Designing a nanobody against a nuclear transport factor 2 family protein

The nanobody covers a surface of this nuclear transport factor 2 family protein where a glutamate-rich helix lies beside strands bearing aromatic and aliphatic side chains. All structures and binding outcomes here come from computation, not measurement.

Target sequence: MKRPMDCTEPAAVFRRLYELISGPAEQERDWAAVRDLFDPDALLHSELTLPDGSHQSGTWSVDEFCEAAAEEYRQSGFWEREVACRAECFGDIAQVWSTYESRVGSPASAPAGRGVNAVHLLRREGSWRIVSVIFQLERGTDGIPSAYLPGQGAG

Starting nanobody: QVQLVESGGGLVQAGGSLRLSCAASERKFIFLLMGWFRQAPGKEREFVAAINILEGTIDYADSVKGRFTISRDNNKNTISLQMNSLKPEDTAVYYCAASLIDGPVTPAEGYAHWGQGTQVTVSS

Numbering is sequential along each chain, not by an antibody scheme. Edited residues are always the binder's, and each variant builds on the running best, initially the starting nanobody.

In CDR3, Gly110 grazes target Ser76, Tyr111 grazes target Gln75, and the binder's Ala112 rests against target Glu72 and Gln75. What do Gly110Leu, Tyr111Asp and Ala112Leu do?

Result: They are expected to hurt badly. No reliable binding pose emerges; leucine may be too bulky for the alanine's place against the helix.

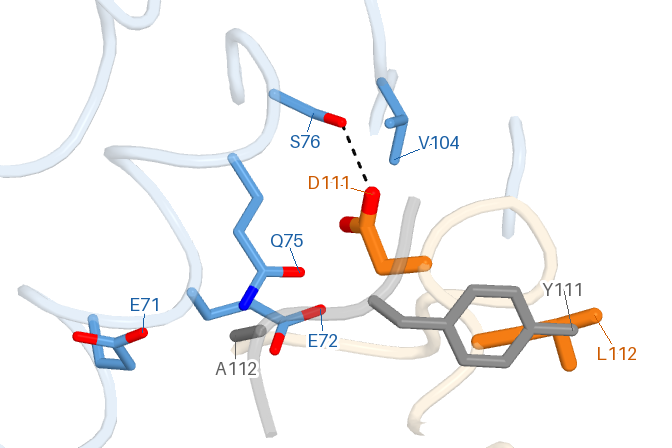
Tyr111Asp and Ala112Leu near target Glu71, Glu72 and Gln75, with old side chains gray, new ones orange and target residues blue. Dashes in these pictures mark polar contacts in a single prediction; some don't hold up in repeat predictions, and the text doesn't count them.

Binder Ile101 lies against target Glu72, Tyr73 and Phe78. How does Ile101Pro fare with Tyr111Arg, beside target Gln75?

Result: The pair is predicted to be severely damaging, leaving no dependable pose. Proline may distort CDR3 and sacrifice hydrophobic contact.

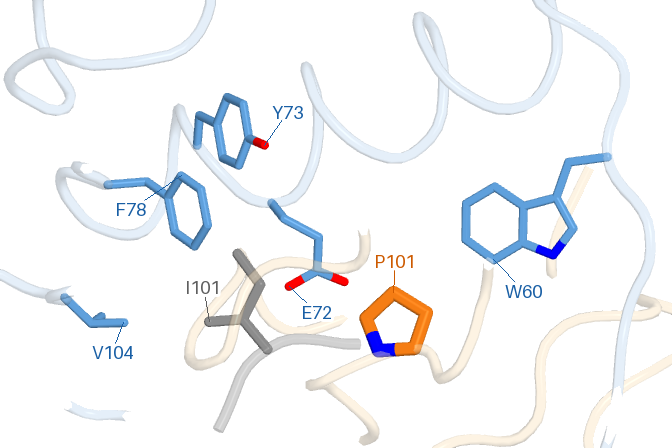
Ile101Pro, laid onto the earlier pose, near target Glu72, Tyr73 and Phe78.

Binder Asp102 skims target Val104 and Ala112, while binder Glu109 skims target Gln75 and Ser76. What follows from Asp102Asn and Glu109Gly?

Result: This variant is predicted to be beneficial and becomes the running best. Asn102 hydrogen-bonds to the backbone of target Ala112, and the Gly109 backbone to target Gln75. Shedding negative charge probably also suits the acidic helix.

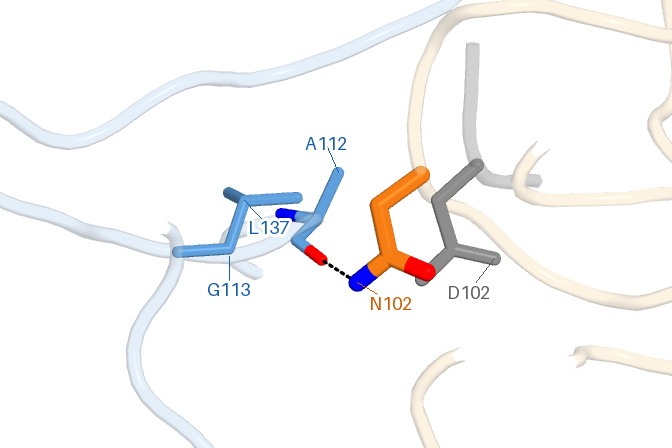
Asp102Asn near target Ala112, Gly113 and Leu137.

In CDR2, Leu54 contacts target Leu48 and Leu137; in CDR3, Leu100 meets target Glu72 through packing and a backbone hydrogen bond. What about Leu54Glu with Leu100Phe?

Result: The edits are predicted to destabilize the complex. Glu54 forms a salt bridge with target Arg139 and Phe100 reaches target Trp60 and Ala68, but position 54 leaves target Leu48 and binder Leu32 leaves target Leu137. The lost hydrophobic packing may outweigh the gains.

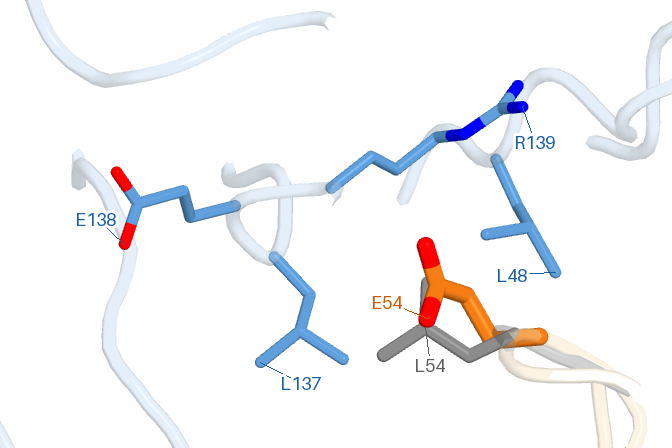
Leu54Glu near target Leu48, Leu137 and Arg139.

In CDR1, Phe29 rests on target Trp60, and Ile30 on target Ser46, Leu48, Gln56 and Ser57. Binder Ser99 hydrogen-bonds to target Glu72. How do Phe29Thr, Ile30Leu and Ser99Leu fare?

Result: They are expected to hurt. The binder shifts, and although Leu30 reaches target Trp60, Thr29 loses it and Leu99 has no lasting contact. Removing the aromatic ring and the serine hydroxyl could both matter.

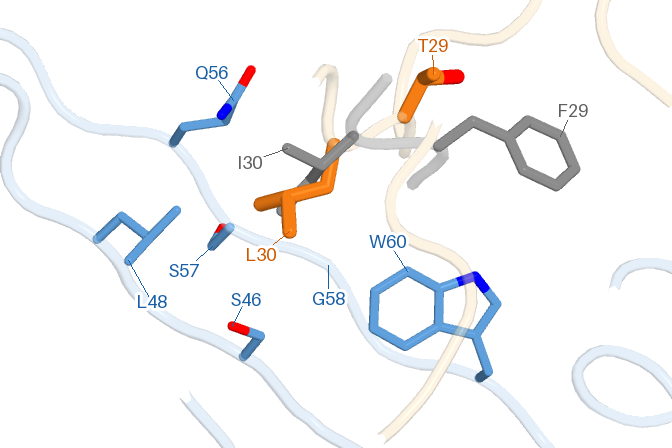
Ile30Leu and Phe29Thr near target Leu48, Gln56 and Trp60.

Binder Gly103 has no lasting target contact. What happens when Gly103Asp joins Ser99Trp, which replaces the serine bonded to target Glu72?

Result: A strongly deleterious effect is predicted, with no trustworthy pose. Tryptophan may crowd the helix, and aspartate adds negative charge near an acidic surface.

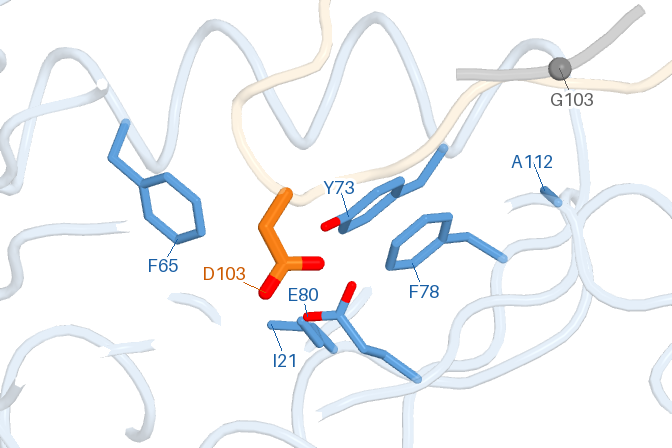
Gly103Asp, laid onto the earlier pose, near target Tyr73, Phe78 and Glu80.

Phe29Tyr, Leu100Pro and Tyr111Phe alter residues that respectively touch target Trp60, bond to Glu72 and graze Gln75. What is their effect?

Result: They are predicted to destabilize the complex greatly, and the binder cannot be placed reliably. Proline is a plausible cause, since it lacks the backbone hydrogen needed to bond to target Glu72.

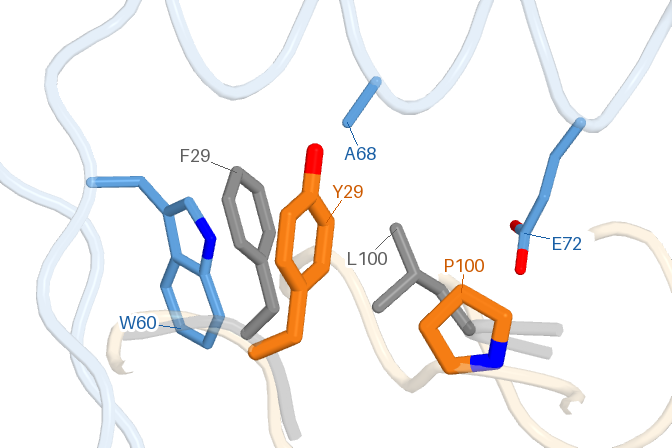
Leu100Pro and Phe29Tyr near target Trp60, Ala68 and Glu72.

Binder Glu55 brushes target Pro51, and binder Ser99 bonds to target Glu72. What do Glu55Gln and Ser99Asp do?

Result: The variant is predicted to be highly damaging. Gln55 makes only glancing contacts, Asp99 loses the bond, and the pose moves, separating binder Phe29 from target Trp60. Repulsion between Asp99 and target Glu72 is a likely contributor.

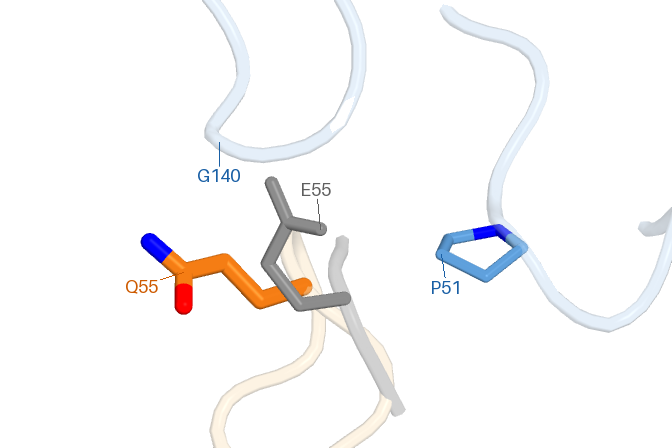
Glu55Gln near target Pro51 and Gly140, with the old binder laid onto the new pose.

Binder Phe29 contacts target Trp60, and binder Ile101 now contacts target Glu72, Phe78 and Val104. How do Phe29Tyr and Ile101Leu fare?

Result: The pair is expected to help and joins the running best. Both residues keep the same partners, so the contacts do not explain the gain.

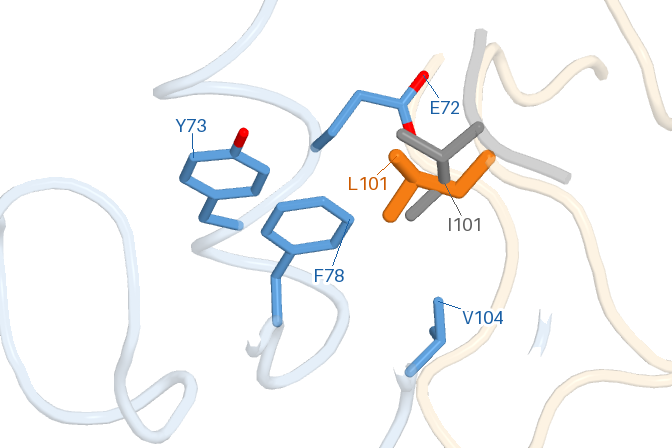
Ile101Leu near target Glu72, Tyr73, Phe78 and Val104.

Binder Ile30 lies on target Leu48, Gln56 and Ser57, while binder His113 hydrogen-bonds to target Glu71 and Glu72. What follows from Ile30Val and His113Val?

Result: They are predicted to be strongly deleterious. Val30 keeps its partners, but Val113 has no stable contact and the pose shifts. Valine's inability to bond to the glutamates probably contributes.

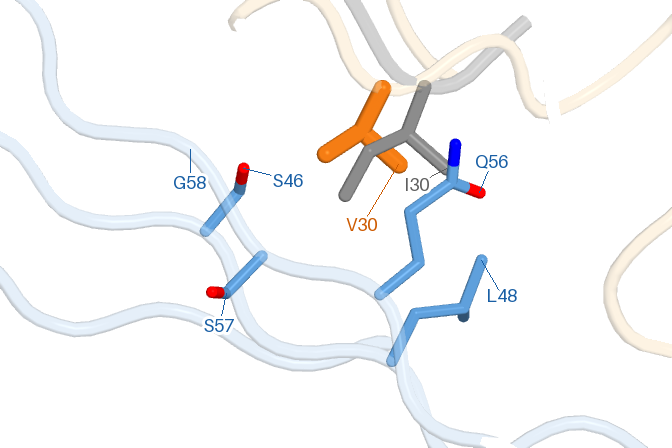
Ile30Val near target Leu48, Gln56 and Ser57.

Binder Gly109 and Gly110 lightly touch target Gln75 and Ser76. What if Gly109Phe and Gly110Lys accompany Ile30Val on the strands?

Result: This combination is expected to hurt. Val30 keeps its partners, Phe109 stays peripheral and Lys110 reaches target Val104. Binder framework residue Asn74 loses target Leu50 and Gln56, but no clear cause stands out.

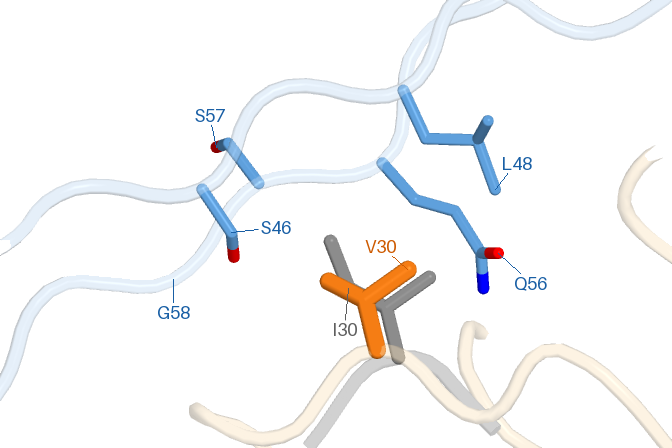
Ile30Val beside target Ser46, Leu48 and Gln56.

Binder Leu54 contacts target Leu48, Leu137 and Arg139; binder Leu100 contacts target Trp60 and Glu72. What do Leu54Gln and Leu100Arg do alongside Tyr111Gln, near target Gln75?

Result: They are predicted to destabilize the complex severely. Gln54 retains only target Leu137, Arg100 trades its partners for target Ala68, and Gln111 stays peripheral. Lost packing and the lost backbone bond to target Glu72 may be responsible.

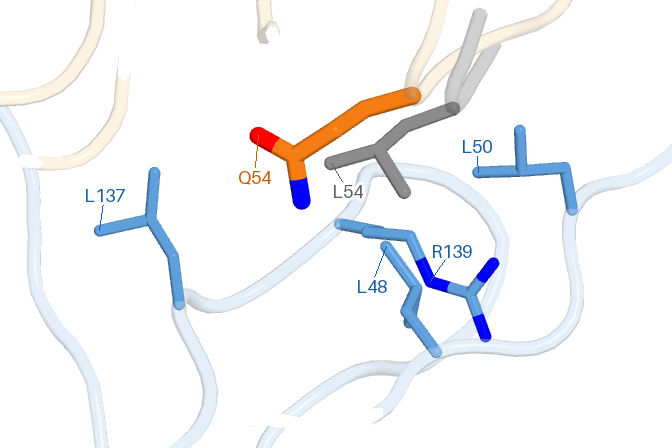
Leu54Gln near target Leu48, Leu137 and Arg139, with the old binder laid onto the new pose.

Binder Ile53 rests on target Leu50, binder Leu100 on target Trp60 and Glu72, and binder Gly109 grazes target Gln75 and Ser76. What about Ile53Val, Leu100Met and Gly109Lys?

Result: Predicted to be advantageous, this variant becomes the running best. Val53 keeps target Leu50, Met100 adds target Ala68 to leucine's contacts, and the Lys109 backbone bonds to target Gln75. Binder Tyr29 also reaches target Ala68, and binder Asn77 replaces Asn74 in bonding to target Gln56. Flexible methionine and positive lysine may both suit the acidic helix.

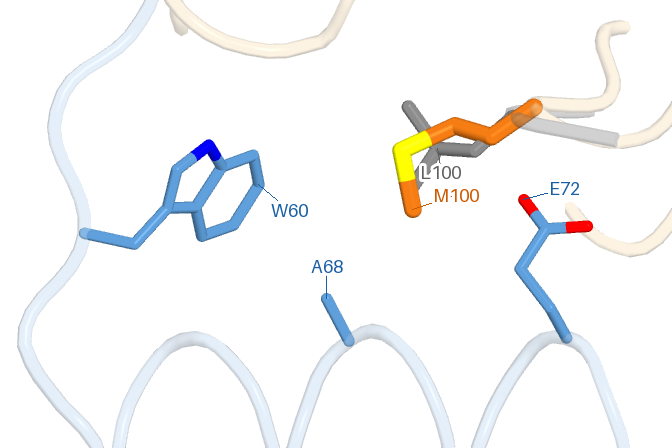
Leu100Met near target Trp60, Ala68 and Glu72.

Binder Tyr29 covers target Trp60 and Ala68, binder Leu54 meets target Leu137, and binder Tyr111 skims target Gln75. How do Tyr29Met, Leu54Ala and Tyr111Trp fare?

Result: A damaging effect is predicted. Met29 keeps only target Trp60, Ala54 scarcely reaches target Leu137, and Trp111 adds no contact, suggesting thinner hydrophobic packing.

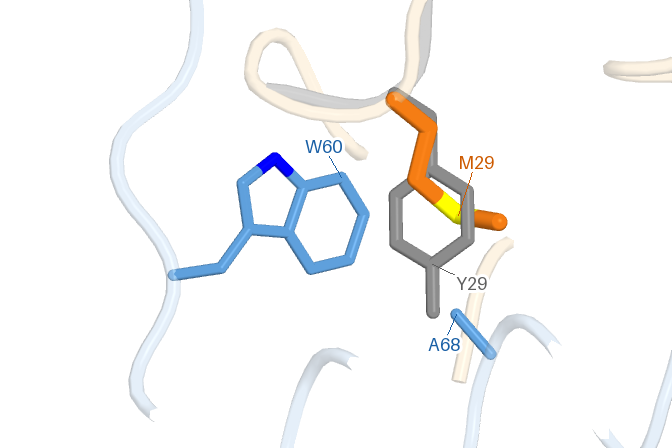
Tyr29Met near target Trp60 and Ala68.

Binder Met100 spans target Trp60, Ala68 and Glu72, while binder Gly110 brushes target Ser76. What follows from Met100Gln and Gly110Leu?

Result: The pair is predicted to be roughly neutral, and the running best stands. Gln100 loses target Trp60 and Ala68 but keeps the backbone bond to Glu72 and adds a side-chain bond, perhaps compensating. Leu110 touches only lightly, and binder Ser99 loses its bond.

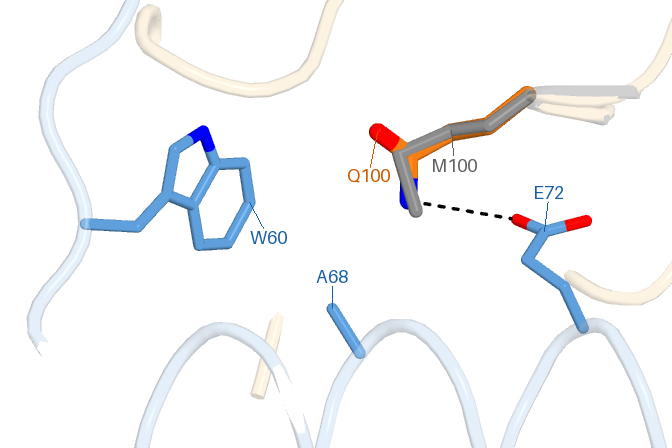
Met100Gln near target Trp60, Ala68 and Glu72.

What happens when Tyr29Trp replaces the ring on target Trp60 and Ala68, and Tyr111Glu replaces the one grazing target Gln75?

Result: The edits are expected to hurt greatly. Trp29 keeps its partners and adds target Glu64, Glu111 stays peripheral, and binder Asn77 loses its bond to target Gln56. The contacts explain little, though another acid near the helix may be unfavorable.

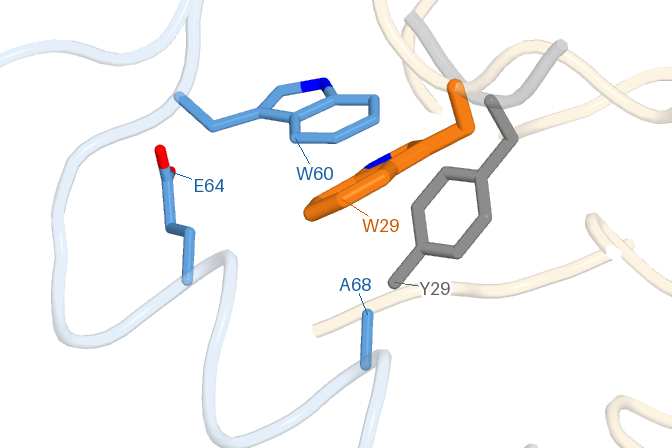
Tyr29Trp near target Trp60, Glu64 and Ala68.

The best design overall carries Phe29Tyr, Ile53Val, Leu100Met, Ile101Leu, Asp102Asn and Glu109Lys, which together are predicted to stabilize the complex greatly relative to the start, with a confidently modelled interface.

Final nanobody: QVQLVESGGGLVQAGGSLRLSCAASERKYIFLLMGWFRQAPGKEREFVAAINVLEGTIDYADSVKGRFTISRDNNKNTISLQMNSLKPEDTAVYYCAASMLNGPVTPAKGYAHWGQGTQVTVSS

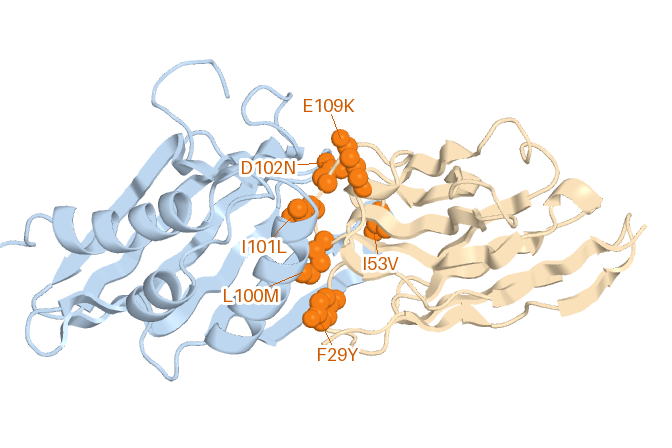
The final complex, with the target pale blue, the binder pale orange and side chains that differ from the start as orange spheres.

The predictions favor hydrophobic coverage of this target's strands: binder Tyr29 on target Trp60, binder Ile30 on target Leu48, an aliphatic residue at binder position 53 on target Leu50, binder Leu32 and Leu54 on target Leu137, and binder Leu101 among target Tyr73, Phe78 and Val104.

Along the helix, they favor polar partners: binder Lys28 for target Glu64, and binder Ser99, His113 and the backbone of position 100 for target Glu72. Methionine suits position 100, and glutamine appears tolerated. Asparagine at binder position 102 and lysine at 109 are favored over the original acids.

They disfavor proline at binder positions 100 and 101, new acids in CDR3, and replacing binder Ile30, Leu54, Ser99, Tyr111, Ala112 or His113. Because the edits always come in groups, each single-position preference remains an inference.